The starting design is a minibinder of 63 residues that lays two helices against a bacterial ketosteroid isomerase-like protein.

Target sequence: MDDHITSIDEIMELERETCRRFQAGDVEFAMDQFVDNVVLLNPGSEILVGKEHERAALIEASKMKDLEMSWEPTEANVSASEDLAYVYGIIKIKTPDNVEMTEKYVTIWKKIDSKWKLALQIRNSNQ

Starting binder sequence: MSRDDDDDRRRRRRDRDEAARRLLRTLIDAIVDAAKKGDDSAESVASFFYSPLMLLLRRLLRR

Predicted structure:
């Protein structure tokens, strides 16, 4: 019963793979991780509900050659019941003239039908 | 120190400003294209790019 460690490793790898797939132009991998009614808390915005908001944004971001975007999860923590988890990490954004911006992020995951799904995402700009 | 150093700094500033304007245009075009889809897509795209939008705007407004 090492489900706790397995869940941490699974969620951390899902976030890393999502970044790799996004950088390769595969937006749909990320969409498969979200619940349909994901809650998005982005800077400067009202609360957005629905993964179509994130699909639209990731499509535009994947087409944008002049802006490099990546993220890396720092730590995941899973509830004792193995039905809720959170991750925090860093987003890096780089311009063509090599100016780097950093954001912090948090994702909240729920276990639904034996699969971890991303239910809420927070981005916190350093800008 | 020298005139060459001053000219190089002025040239680099022009190049950075031009690059910033081009990237800002690209981000605005993405937001406008999203708005044409008739949903809240423009807000989601604009907020997704909040950090670069704010940085670019601040750089251009400083001259």
């Amino acid at each position: 019963m090492d489900d706790h460690i397995t869940s941490i490793d699974e969620i951390m790898e899902l976030e890393r793979e999502t970044c790799r797939r996004f950088q390769a132009g595969d937006v749909e991998f990320a969409m498969d991780q979200f619940v349909d009614n994901v809650v998005l808390l982005n800077p400067g915005s009202e609360i957005l509900v629905g993964k179509e908001h994130e699909r639209a944004a990731l499509i535009e971001a994947s087409k944008m050659k002049d802006l490099e975007m990546s993220w890396e999860p720092t730590e995941a923590n899973v509830s004792a019941s193995e039905d809720l988890a959170y991750v925090y990490g860093i987003i890096k954004i780089k311009t063509p003239d090599n100016v780097e911006m950093t954001e912090k992020y948090v994702t909240i995951w729920k276990k639904i039908d034996s699969k971890w799904k991303l239910a809420l995402q927070i981005r916190n700009s350093n800008q | 120190m020298s005139r060459d150093d001053d000219d190089d700094r002025r040239r680099r500033r022009r190049d950075r400003d031009e690059a910033a304007r081009r990237l800002l245009r690209t981000l605005i075009d993405a937001i406008v294209d999203a708005a044409k889809k008739g949903d809240d897509s423009a807000e989601s795209v604009a907020s997704f790019f909040y950090s670069p939008l704010m940085l670019l705007l601040r750089r251009l407004l400083r001259r």

The binder's first helix rests L23, T26, L27 and A30 along the target's surface from E60 to L67. Its second helix makes broader contact, running from the target's H53, past the loop at N42 to E46, to the strands bearing M101, E103 and S125. Every structure and binding effect here is a model's plausible estimate, and none has been measured. Each design changes the incumbent, the best binder so far.

## Design 1: F48Q

What happens when F48, in the binder's second helix, becomes glutamine? F48Q brings a large predicted loss, and the starting design stays. The phenylalanine nestles among the target's E54, A57, L58, A61, M69 and R123, while its backbone hydrogen-bonds to R123. With glutamine, the model cannot place the binder reliably. A flexible, polar side chain is probably a poor substitute for a ring in this largely nonpolar pocket.

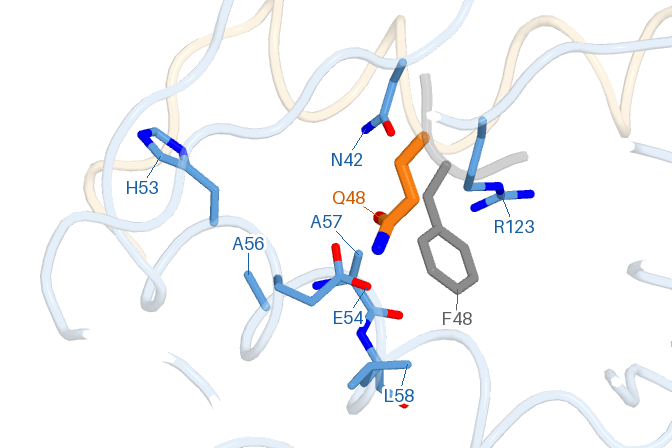
F48Q laid onto the earlier pose, with the old side chain gray, the new one orange, and target residues including A57, L58 and R123 blue. Dashes in these pictures mark polar contacts in a single prediction; the text counts only contacts that most of the models share.

## Design 2: A30V+E43H

How does the binder fare with one change in each helix, A30V+E43H? Computed binding goes down, and the pair is dropped. In the incumbent, A30 touches the target's E60, and E43 hydrogen-bonds to the target's S45 and the backbone of E46. The variant has no dependable pose, so either valine's branching or the missing carboxylate could be responsible.

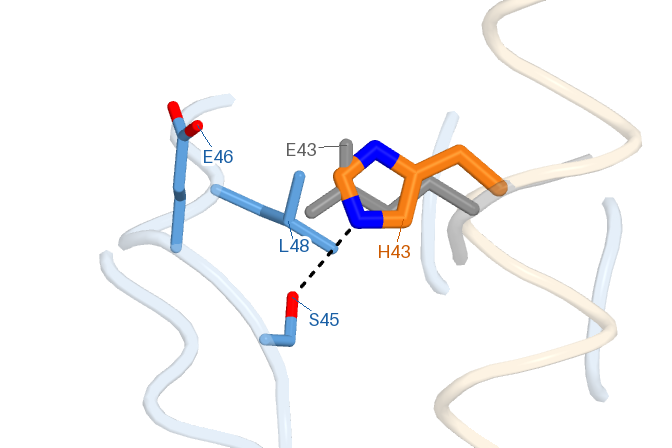
E43H beside the target's S45, E46 and L48.

## Design 3: D33R

What does reversing a charge in the first helix do? D33R gives a predicted gain and becomes the incumbent. The aspartate has no lasting contact with the target, whereas arginine forms a salt bridge with the target's E60. A long, positive side chain plausibly suits this acidic neighbor better than a short, negative one.

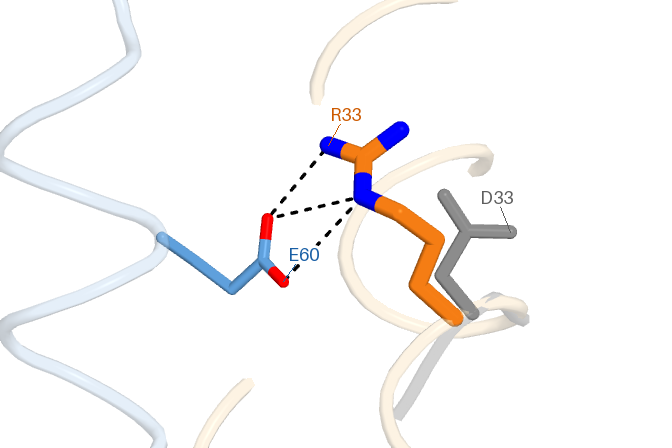
D33R with the target's E60.

## Design 4: E43Y

Can tyrosine stand in for the binder's E43? E43Y is predicted to be damaging and is not kept. Tyrosine preserves the hydrogen bonds to the target's S45 and E46 backbone, and leans against S45 and L48. Elsewhere, however, the binder's L23 leaves the target's T95, and the binder's S47 loses its snug contact with the target's N42. The ring may shift the binder slightly, since the local contacts alone do not explain the loss.

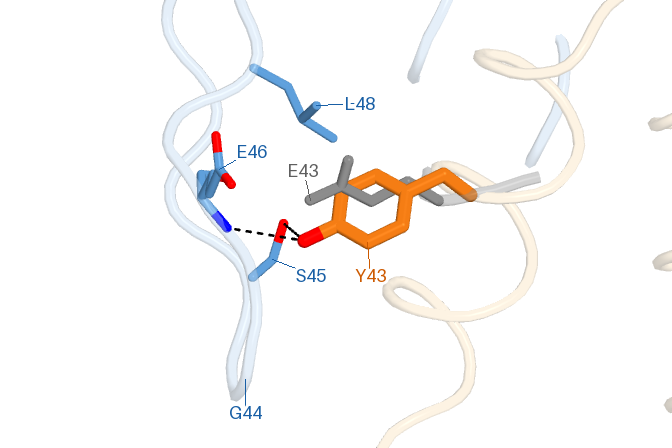
E43Y near the target's G44, S45, E46 and L48.

## Design 5: R33Y+F49W

What follows from the aromatic changes R33Y+F49W? The result is a predicted loss, so R33 and F49 stay. Tyrosine gives up the salt bridge and only grazes the target's E60, although the binder's K37 now pairs with that glutamate. Tryptophan keeps phenylalanine's contacts with the target's A61, M64 and L67, and trades E60 for M69 and I93. The binder's A30 and S44 also lose their contacts. The larger ring may reseat the helices, but its effect cannot be separated from that of removing the arginine.

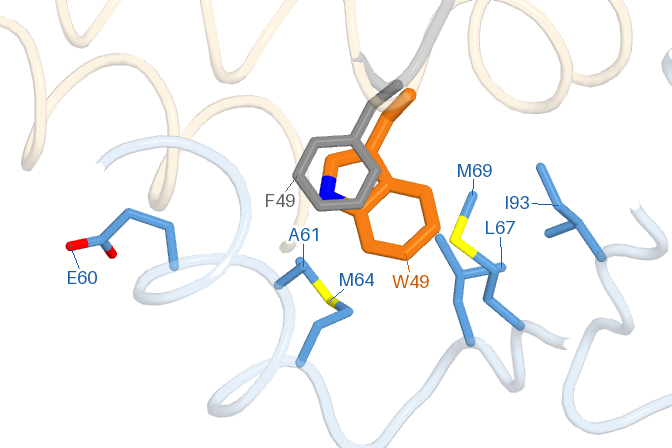
F49W among the target's E60, A61, M64, L67, M69 and I93.

## Design 6: S44A

Does the hydroxyl of the binder's S44 matter? With S44A, computed binding goes up, and the change joins D33R in the incumbent. Both serine and alanine lie against the target's H53, and the binder's neighboring E43 now settles against the target's S45. Alanine favors a helix more than serine does and has no polar group to bury, either of which could account for the gain.

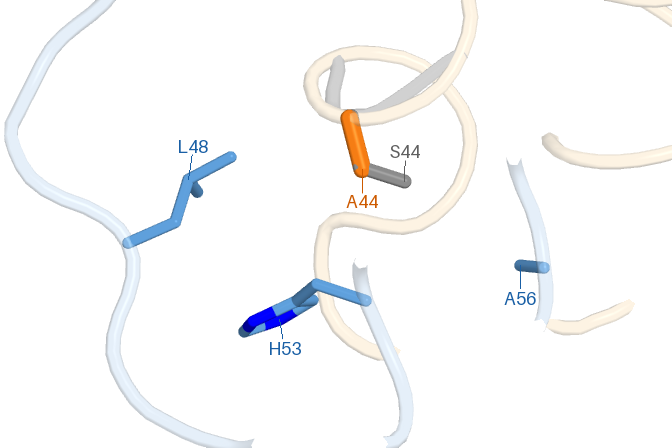
S44A with the target's L48, H53 and A56.

## Design 7: A19K

What does a lysine at position 19 of the first helix do? A19K is predicted to be tolerated, with no real gain, and the incumbent stands. Neither alanine nor lysine makes sustained contact with the target, so the added charge apparently has no partner.

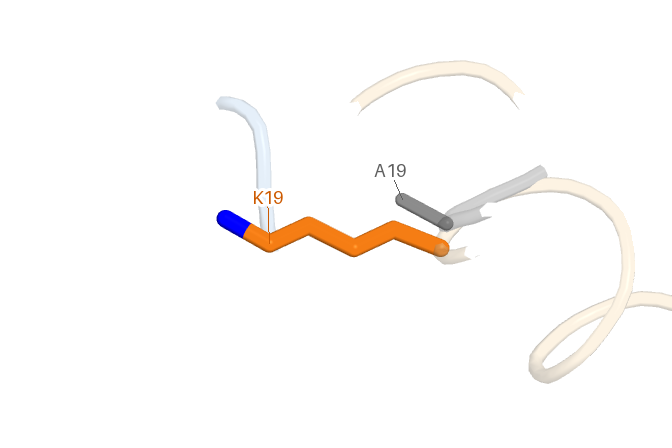
A19K, with no target residue near enough to draw.

## Design 8: E43Y

How does E43Y behave now that the binder carries A44? Computed binding falls sharply, and E43 stays. The glutamate lies against the target's S45 and hydrogen-bonds to it and to the E46 backbone, while this time tyrosine holds no stable contact at all. The binder's S47 again loses its close fit with the target's N42. Releasing this loop is a likely cost.

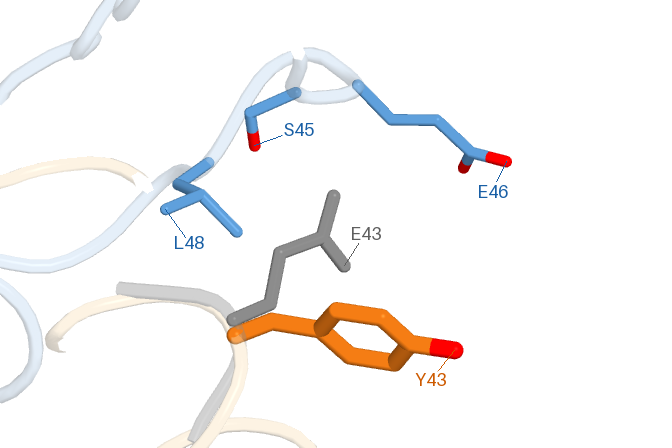
E43Y with the target's S45, E46 and L48.

## Design 9: L23W+A30R

What happens when two first-helix residues grow, in L23W+A30R? The pair is predicted to be very damaging and is discarded. Tryptophan keeps leucine's contact with the target's L67 but exchanges D66 and T95 for M64 and P96. R30 forms a salt bridge with the target's E60 and touches K63, while the binder's R33 loses its own bridge and T26 leaves the target's M64. The new salt bridge thus only replaces an old one. Extra bulk may displace the helix, though neither change is isolated.

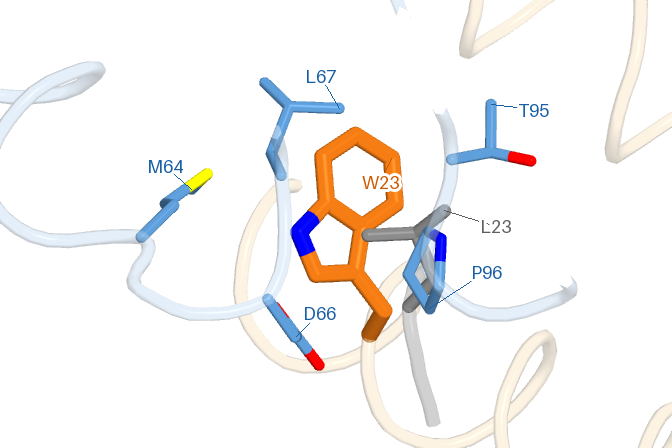
L23W among the target's M64, D66, L67, T95 and P96.

## Design 10: L23Q

How does a polar residue of similar size fare at the binder's position 23? L23Q produces a large predicted loss and is set aside. Leucine rests on the target's D66, L67 and T95, but with glutamine no convincing pose emerges. The contact with L67 in particular may call for a nonpolar side chain.

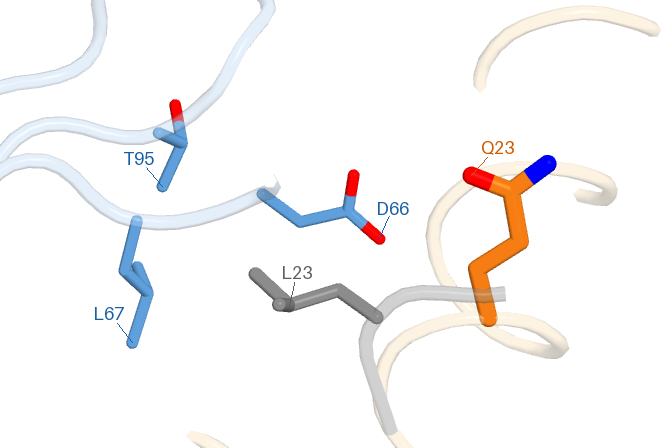
L23Q laid onto the earlier pose, near the target's D66, L67 and T95.

## Design 11: A44G

What if the binder's position 44 shrinks again, with A44G? Computed binding goes down, and alanine remains. Its methyl group sits against the target's H53, whereas glycine only brushes H53, N42, L48 and A57. The binder's E43 also loses its hydrogen bond to the target's E46 backbone. Alanine outdoing both serine and glycine suggests a preference for a small, nonpolar, helix-forming residue.

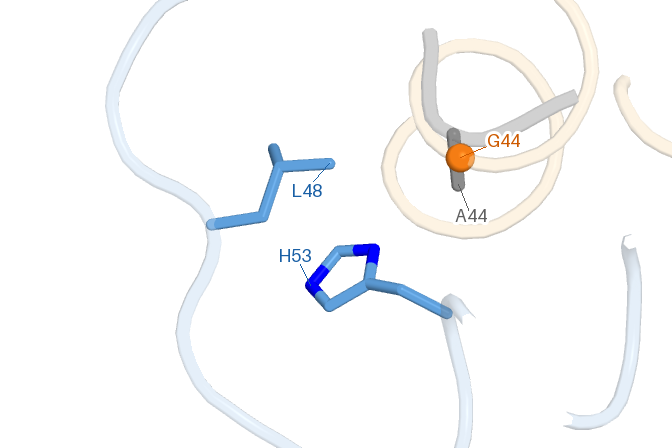
A44G beside the target's L48 and H53.

## Design 12: A30N

What does asparagine do in place of the binder's A30? A30N is predicted to be strongly damaging, leaving the incumbent in place. Alanine fits against the target's E60, while asparagine merely skims E60 and M64. In the second helix, the binder's V45 and F48 lose contact with the target's A57 and E54, respectively. All the larger residues tried at position 30 accompany predicted losses, hinting at limited room, although only asparagine is tested alone.

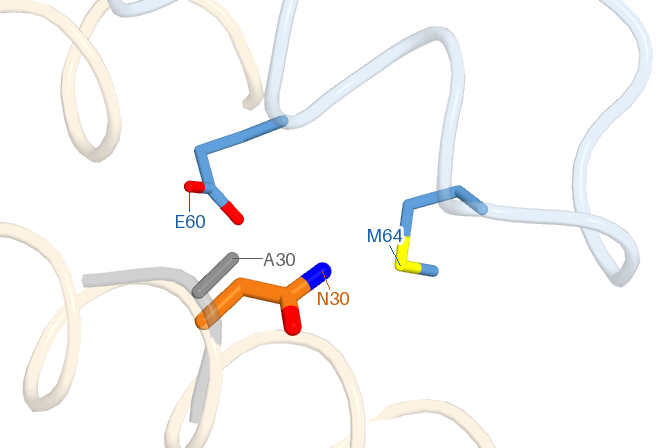
A30N with the target's E60 and M64.

## Design 13: D40E+F48D

How does the second helix respond to D40E+F48D? The predicted loss is large, and neither change is kept. In the incumbent, D40 touches the target's L48 and H53, and F48 fills its pocket. The variant cannot be placed with any certainty. Given the result with F48Q, putting a charge in that pocket is the likelier cause, but D40E is not tested separately.

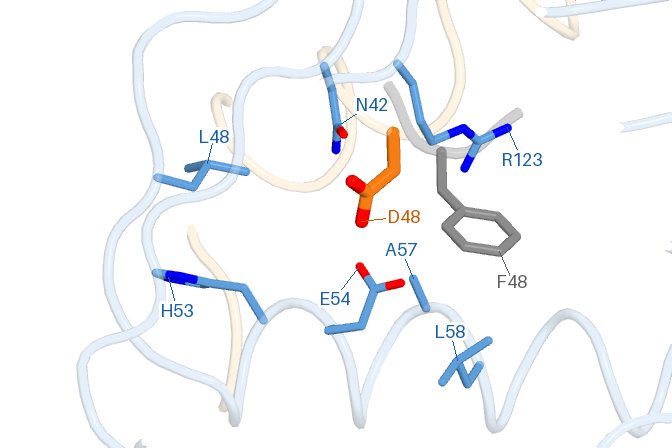
F48D laid onto the earlier pose, near the target's E54, A57, L58 and R123.

## Design 14: D40G+Y50S

What comes of trimming two second-helix side chains with D40G+Y50S? This is a predicted loss, and the incumbent holds. Glycine gives up the target's L48 and scarcely reaches H53. The binder's Y50 covers the target's P43, G44 and S125, but serine retains only a faint touch on P43. Both changes remove contact surface, and either may contribute.

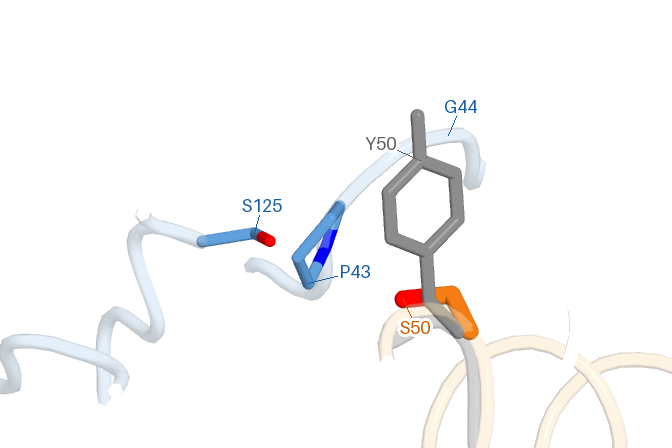
Y50S with the target's P43, G44 and S125.

## Design 15: S41L+L55F

And what of enlarging two second-helix side chains with S41L+L55F? The pair is predicted to be advantageous and is carried forward. Where serine hardly reaches the target's H53, leucine lies against both E52 and H53. Phenylalanine keeps the contacts of L55 with the target's V99 and M101 and adds T95, while the binder's V45 gains the target's A56. More nonpolar surface is probably buried, though the credit cannot be divided between the changes.

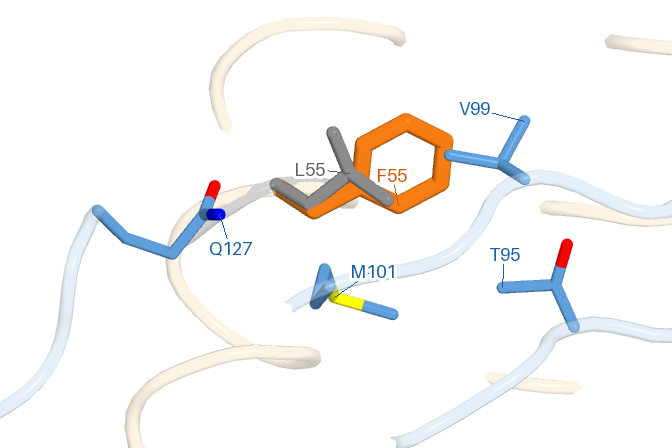
L55F near the target's T95, V99, M101 and Q127.

## Design 16: L23M

Can another nonpolar residue replace the binder's L23? With L23M, computed binding drops steeply, so leucine stays. In this incumbent it touches the target's D66 and L67, while the methionine variant yields no trustworthy pose. Taken with the glutamine and tryptophan designs, this suggests that leucine's compact, branched shape matters as well as its greasiness.

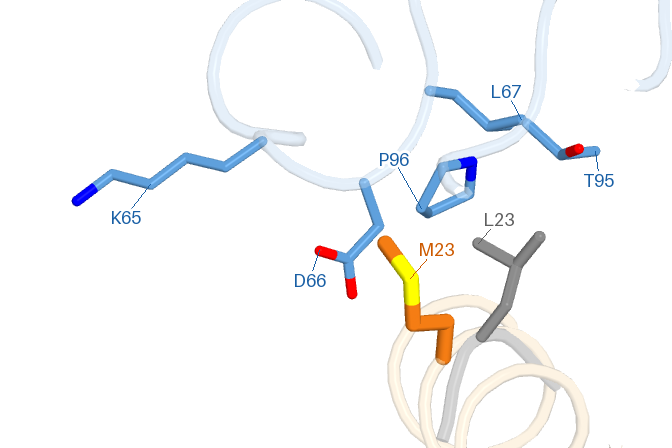
L23M laid onto the earlier pose, near the target's D66, L67, T95 and P96.

## Design 17: R22K

What does swapping one positive residue for another do in the first helix? R22K leaves computed binding essentially unchanged and is not adopted. Although position 22 adjoins the binder's L23, neither arginine nor lysine engages the target consistently, which probably explains the indifference.

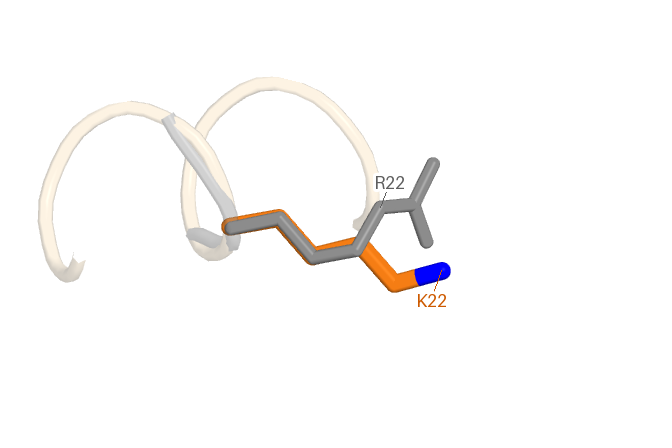
R22K, with no target residue within drawing range.

## Design 18: E43Y

How does E43Y fare in a binder carrying L41 and F55? It is predicted to be tolerated, without improving on the incumbent, so E43 remains. Tyrosine loses glutamate's hydrogen bond to the target's S45, keeps the one to the E46 backbone, and spreads over S45, E46 and L48. The added surface may offset the missing bond. The same change has now given a plain predicted loss, a large one and a tie, so its effect seems to depend on the surrounding binder.

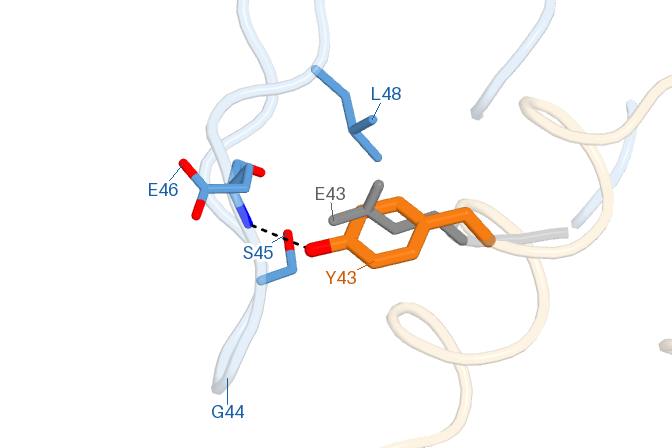
E43Y alongside the target's G44, S45, E46 and L48.

## The resulting binder

The best design overall is design 15, which carries D33R+S41L+S44A+L55F. It shows a large predicted gain over the start, and its interface is modelled with confidence.

Final binder sequence: MSRDDDDDRRRRRRDRDEAARRLLRTLIDAIVRAAKKGDDLAEAVASFFYSPLMFLLRRLLRR

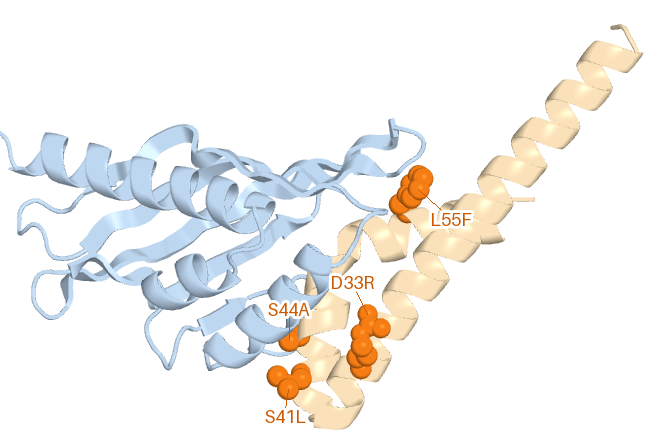
The final complex, with the target pale blue, the binder pale orange, and side chains that differ from the start as orange spheres.

## What this target wants

The predictions favor a nonpolar center on the binder's second helix. F48 fills the pocket around the target's A57, L58 and M69, with F49 against the target's M64 and L67, and Y50 over the target's P43 and G44. Alanine suits binder position 44, facing the target's H53. As a pair, L41 and F55 extend the contact toward the target's E52 and T95.

On the first helix, the predictions favor leucine at 23, a small residue at 30, and arginine at 33 to pair with the target's E60. Polar contacts complete the modelled interface: the binder's E43, S47 and S51 hydrogen-bond to the target's S45, N42 and E103, respectively, and the binder's R59 pairs with the target's D97.

They argue against polar or charged residues at binder position 48, glycine at 44, extra bulk at 30, and even a conservative replacement of L23. Tyrosine at 43 at best matches glutamate, and the changes tried at 19 and 22, which lack steady target contact, bring no predicted benefit.